Designing a nanobody against a bacterial PilT domain protein

The target is a bacterial PilT domain protein: MKLLLDTHVLIWVFDGSADLATTAKEVIADGRNEVFVSAVTAWEIAIKRSLGKLELRGDYQRGLTLYRFTPLAISTEHALATETLPPHHADPFDRLLIAQATLEGLTIISRDARFADYGVELIKA

The starting nanobody is: QLQLVESGGGLVQAGGSMRLSCAASRNIADDPMGWHRQAPGKQRELVAKIGLLRINYADSVKGRFTISRDNTKNTVYLQMNSLKVEDTAVYYCAATDPLSLRTYWGQGTQVTVSS

The predicted pose of the binder on its target:
Amino acid sequence: MKLLLDTHVLIWVFDGSADLATTAKEVIADGRNEVFVSAVTAWEIAIKRSLGKLELRGDYQRGLTLYRFTPLAISTEHALATETLPPHHADPFDRLLIAQATLEGLTIISRDARFADYGVELIKA
Amino acid sequence: QLQLVESGGGLVQAGGSMRLSCAASRNIADDPMGWHRQAPGKQRELVAKIGLLRINYADSVKGRFTISRDNTKNTVYLQMNSLKVEDTAVYYCAATDPLSLRTYWGQGTQVTVSS
Repeated sequence: MKLLLDTHVLIWVFDGSADLATTAKEVIADGRNEVFVSAVTAWEIAIKRSLGKLELRGDYQRGLTLYRFTPLAISTEHALATETLPPHHADPFDRLLIAQATLEGLTIISRDARFADYGVELIKA
Repeated sequence: QLQLVESGGGLVQAGGSMRLSCAASRNIADDPMGWHRQAPGKQRELVAKIGLLRINYADSVKGRFTISRDNTKNTVYLQMNSLKVEDTAVYYCAATDPLSLRTYWGQGTQVTVSS
């Protein structure tokens, strides 16, 4: 499978959180799956850190390499596709993840059940 | 396979200090590491955690406890200061393997704080 983590799931993985569901841990850890992390997540983290709303230390890029996560760039097509999404989410970061998952054929891993309302495949975190 | 061995527990007077150690059977420089505790009749709770990007503490121990790591010894520490009777528990070391995302636990070490 080709998986796309949302921002909260990535932070939980980097934290080693016990709150991450066993099912999600199993699919993320399965070497047959490709796990993508969007540049949207890096951007959201950078914004929150600059505003003092998220205290993260350490090397984000090294974290992606350590967990064998593949960075996913944002294209113009991804960005423009958000315009036509139904208004289930107000969060522009989540809307861009949904557009990327739709266009790239990715399964989202998230605790937010509302991602399924867009017709994307969802594995609950 | 990751093995974790806690040491340093015992009996201590309230207001005192104690340092717990957790020795790992392999290099843990990149593993999320943590300490949990379980008091009699209570559920196991997080005390402190070193993740890849951040350190977290339970509110009940902030300012009193410090988690640290010595990668040259493959060891994680919990420095516990200003101990309270409420800190009495079995303390468990935990590690999360980045490749499997499985959590490995030590056997635990008893900490008893007397008034």

Every structure and binding outcome here is a prediction from a modelled interface, not a measurement.

Step 1. What do L99I and L101V do in the binder's CDR3 loop?

Prediction: Computed binding goes down sharply from the starting design, which remains the reference. Binder Leu101 rests against target Lys25, Ile28 and Tyr67, while Leu99 only grazes the surface. A shorter valine may not reach that patch, but the variant cannot be placed reliably and neither change is isolated.

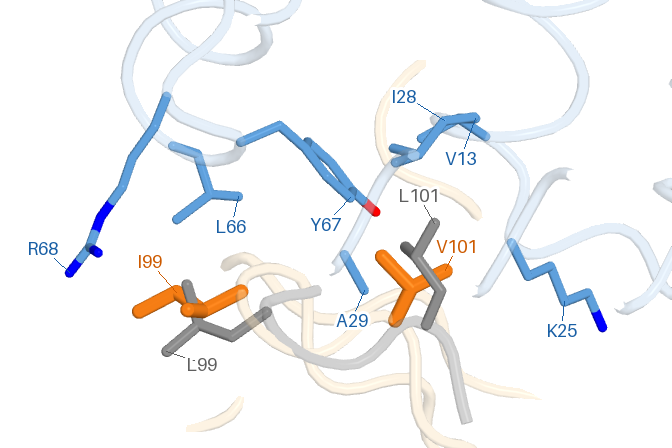
L101V and L99I near target Lys25, Ile28 and Tyr67, with old side chains gray, new ones orange and target residues blue. These views use one predicted model apiece and draw its polar contacts as dashes; the description keeps to bonds found in a majority of the models.

Step 2. How does S100M fare in the same loop?

Prediction: The variant is expected to be a weaker binder. Serine brushes target Lys25 and Ala29, and methionine only Ala29. Such faint contacts do not explain the loss.

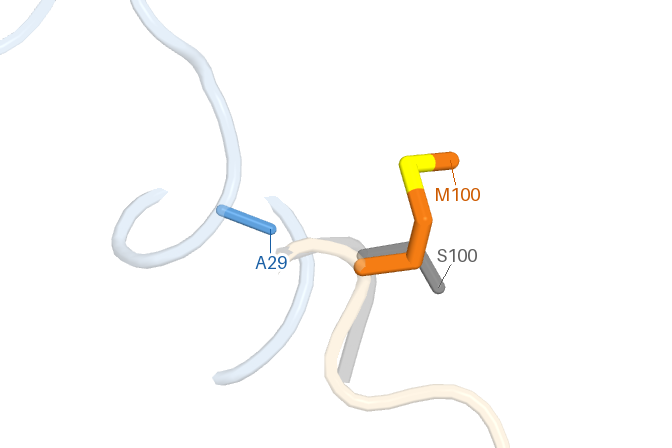
S100M beside target Ala29.

Step 3. What if L52F in CDR2 is paired with L101E?

Prediction: The pair is predicted to weaken binding greatly, leaving no dependable bound structure. Binder Leu52 originally lies against target Phe14 and Gly63. Glutamate at 101 may be too polar for target Ile28 and Tyr67, though this step alone cannot separate the changes.

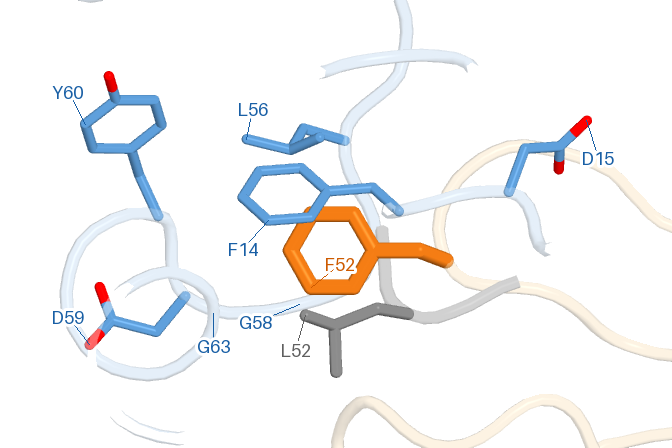
L52F near target Phe14, Leu56 and Gly63.

Step 4. What does P32N do in CDR1?

Prediction: Computed binding holds about level, and the reference keeps proline. Asparagine retains the contacts with target Asp15 and Gly16 and adds a hydrogen bond to Tyr67, without evident benefit.

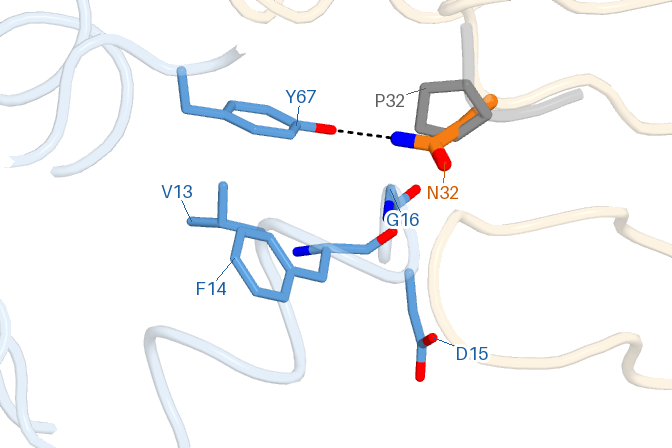
P32N with target Asp15, Gly16 and Tyr67.

Step 5. What about P32H together with P98W?

Prediction: Computed binding goes far down, and the complex becomes uncertain. Binder Pro32 sits against target Asp15 and Gly16, and binder Pro98 against target Leu66 and Tyr67. Either site may lack room for a larger ring.

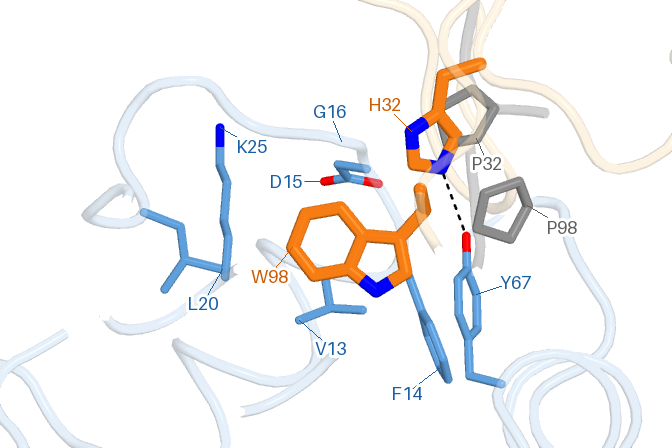
P32H and P98W near target Asp15, Gly16 and Tyr67.

Step 6. How do L99P and T103D affect CDR3?

Prediction: Expected binding is essentially unchanged, so neither is kept. Position 99 trades a glancing contact with target Arg68 for one with Tyr67, and position 103 still skims target Lys25. Both seem peripheral here.

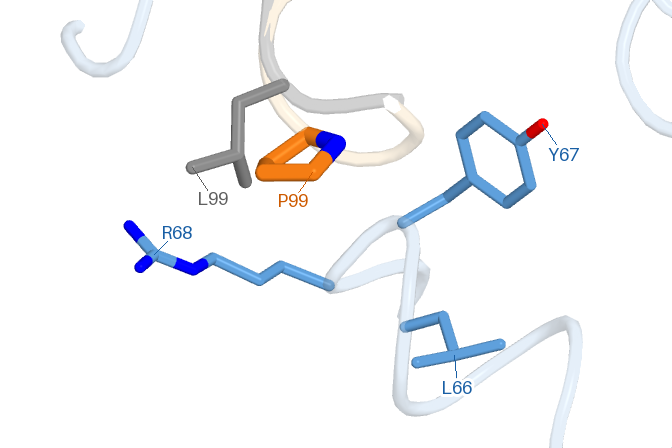
L99P beside target Leu66, Tyr67 and Arg68.

Step 7. What follows from G51V with L99I?

Prediction: A much weaker binder is expected. Both positions gain closer contact, Val51 with target Asp15 and Ile99 with target Arg68. However, binder Leu52 loses its backbone hydrogen bond to target Phe14, and binder Arg54 its packing against Asp15. A side chain at 51 may displace CDR2, although L99I could also contribute.

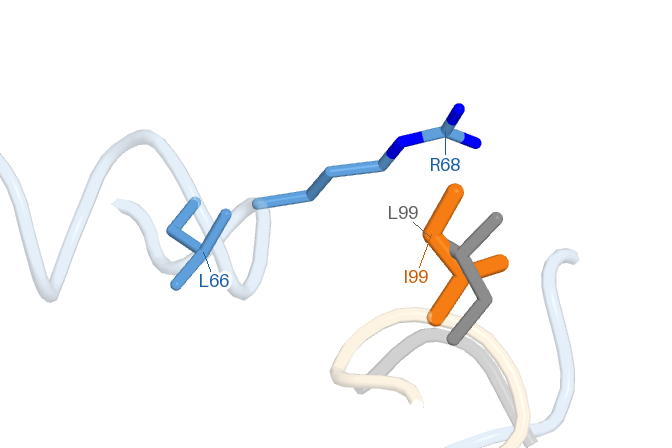
L99I beside target Leu66 and Arg68.

Step 8. What does L52F do alone?

Prediction: Computed binding goes up, making this the reference. Phenylalanine keeps the backbone bond to target Phe14 and the packing with Phe14 and Gly63, and also reaches Arg62 and Leu66. The broader ring probably buries more surface. This points to L101E as the problem in step 3.

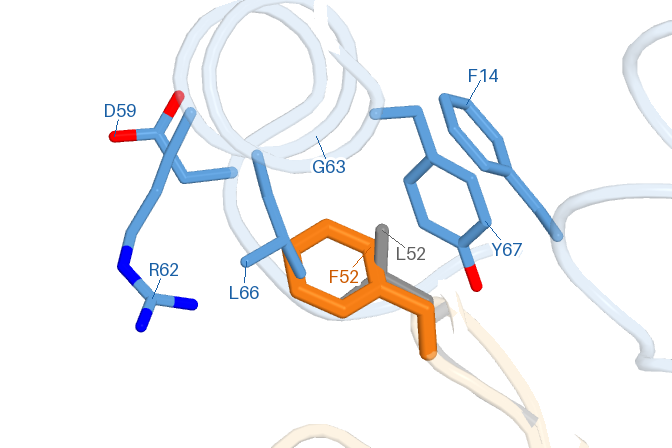
L52F among target Phe14, Arg62, Gly63 and Leu66.

Step 9. What happens when L53F and T103D are added?

Prediction: They are predicted to strengthen binding, and both join the reference. Like leucine, Phe53 contacts target Phe14, Leu56 and Gly58, but it adds Ile11, Tyr60 and a backbone hydrogen bond to Asp15. Binder Gly51 and Arg54 also gain backbone bonds. Since Asp103 hardly meets target Lys25, better filling of the hydrophobic patch by Phe53 is the likelier cause, though it is not isolated.

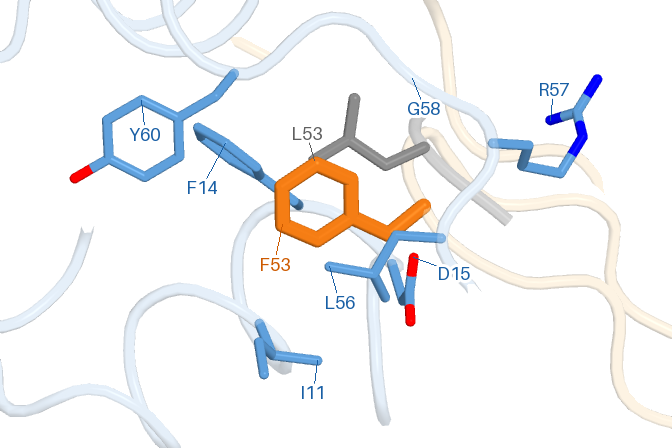
L53F among target Ile11, Phe14, Leu56 and Tyr60.

Step 10. How does L99P fare by itself?

Prediction: Computed binding scarcely moves, and leucine stays. Either residue lies against target Tyr67 and Arg68. New contacts elsewhere, including a salt bridge from binder Asp103 to target Lys25, bring no clear gain.

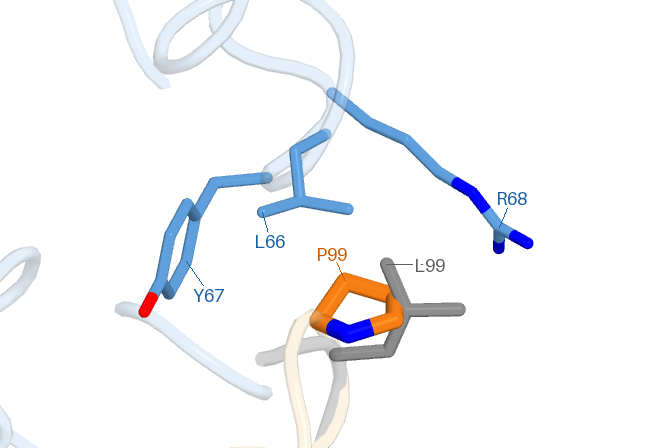
L99P with target Leu66, Tyr67 and Arg68.

Step 11. What do G51E and F53D do to CDR2?

Prediction: Computed binding goes down steeply, with no trustworthy placement on the target. In the reference, the Gly51 backbone bonds to target Arg57, and Phe53 covers the hydrophobic patch. Losing that ring and bringing two negative charges near target Asp15 could both be costly.

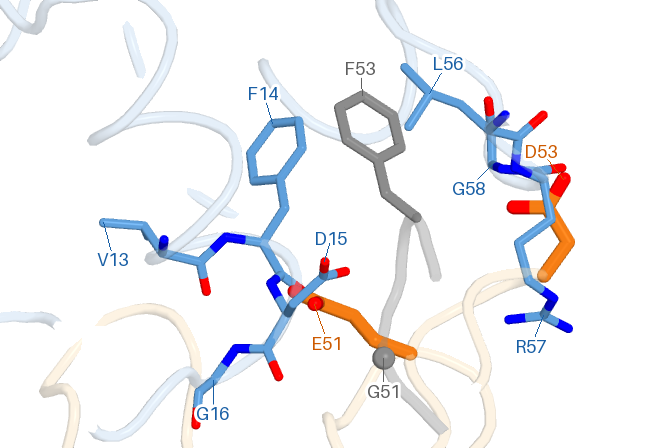
F53D and G51E, laid onto the earlier design's pose, near target Phe14, Asp15 and Arg57.

Step 12. What about P32Y with I55F?

Prediction: This design is expected to be a far weaker binder, and its position on the target is unresolved. Binder Pro32 normally meets target Asp15 and Gly16, and binder Ile55 meets target Arg57. Crowding at 32 would fit step 5, but both steps include a second change.

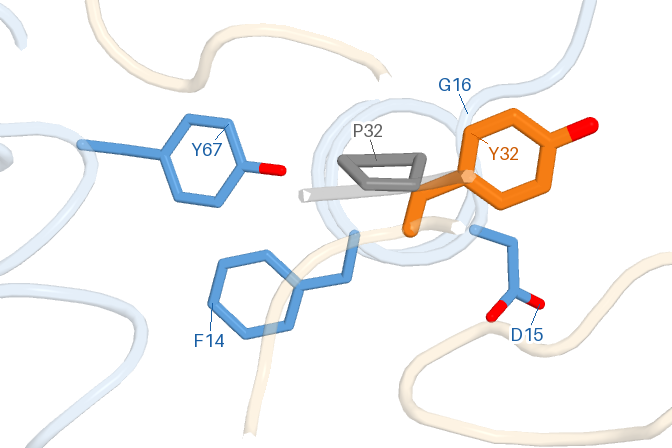
P32Y near target Asp15, Gly16 and Tyr67.

Step 13. What is the effect of K49T in CDR2?

Prediction: It is predicted to weaken binding. Lysine donates a hydrogen bond to the backbone of target Gly16, whereas threonine makes no lasting contact, presumably because it is too short.

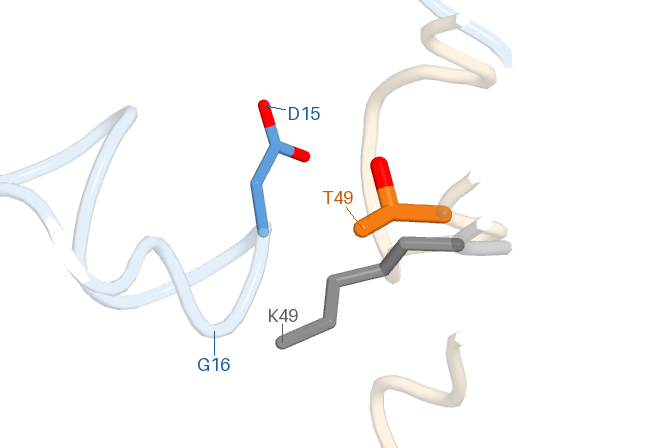
K49T near target Asp15 and Gly16.

Step 14. How does the design respond to D31Y and R54T?

Prediction: It is expected to be a stronger binder and becomes the reference. In CDR1, Tyr31 settles against target Leu66, where aspartate had no consistent partner. Thr54 gives up arginine's salt bridge to target Asp15 and its contact with Leu56, but hydrogen bonds to Asp15 through both side chain and backbone. Binder Phe52 also gains a backbone bond to target Arg57. Added nonpolar contact, a compact polar partner for Asp15, or both may account for the gain.

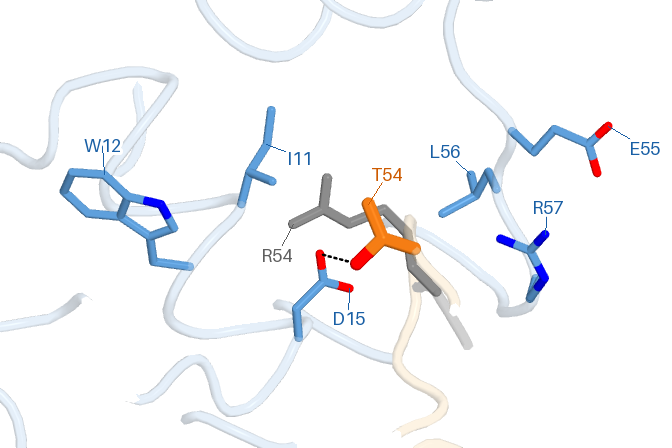
R54T near target Asp15, Leu56 and Arg57.

Step 15. What if F52L restores the original leucine?

Prediction: Computed binding stays about the same, and the reference retains Phe52. Leucine loses contact with target Gly58 and Gly63 but preserves the backbone bonds and the packing with Phe14 and Leu56. The ring that helps in step 8 may matter less now that its neighbours have changed.

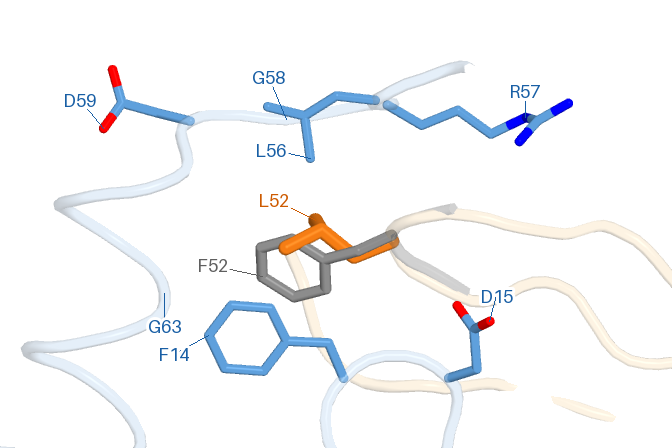
F52L among target Phe14, Leu56, Arg57 and Gly63.

Step 16. What comes of Y31L with G51Q?

Prediction: Computed binding goes down by a wide margin. Leu31 loses tyrosine's contact with target Leu66. Gln51 gains a hydrogen bond to target Asp15, but the backbone bonds from binder Phe52 to target Phe14 and from binder Thr54 to Asp15 disappear. As in step 7, replacing glycine may distort CDR2, though the accompanying change could share the blame.

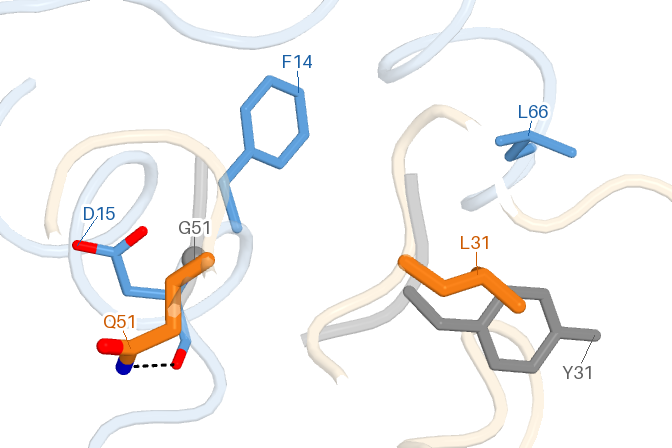
G51Q and Y31L with target Phe14, Asp15 and Leu66.

The best design overall comes from step 14. It carries D31Y, L52F, L53F, R54T and T103D, has a confidently modelled interface, and is predicted to bind far more strongly than the starting nanobody.

Its sequence is: QLQLVESGGGLVQAGGSMRLSCAASRNIADYPMGWHRQAPGKQRELVAKIGFFTINYADSVKGRFTISRDNTKNTVYLQMNSLKVEDTAVYYCAATDPLSLRDYWGQGTQVTVSS

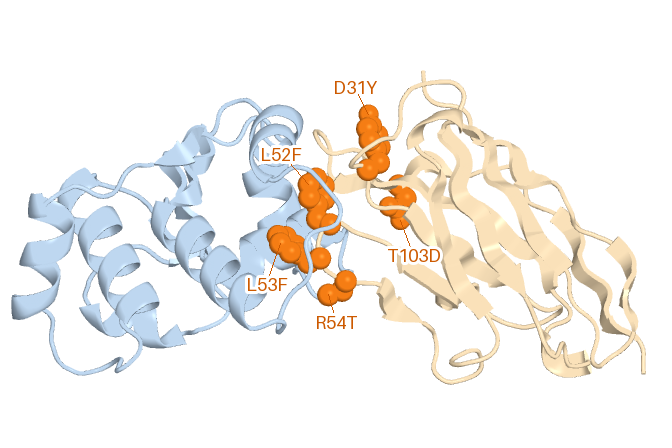
The whole final complex, with the target pale blue, the binder pale orange and side chains that differ from the start as orange spheres.

What does this target want from a binder?

The predictions favor a CDR2 whose backbone hydrogen bonds to target Phe14, Asp15 and Arg57 while its side chains cover the hydrophobic patch around Ile11, Phe14 and Leu56. In the best design, binder position 53 is aromatic, 52 accepts phenylalanine or leucine, and a long lysine at 49 reaches the target backbone. Threonine at 54 and tyrosine at 31 are favored as a pair.

Around that core, binder Asp30 forms a salt bridge with target Arg62, and a compact proline or asparagine suits binder position 32. In CDR3, Pro98 covers target Leu66 and Tyr67, and nonpolar Leu101 lies against target Lys25, Ile28 and Tyr67.

The predictions argue against threonine at 49 and methionine at 100. On the less direct evidence of paired changes, they also disfavor replacing Gly51, putting acidic residues at 53 or 101, and adding bulky rings at 32, 55 or 98. Extra contacts appear to be a poor trade when they cost the backbone bond between binder position 52 and target Phe14.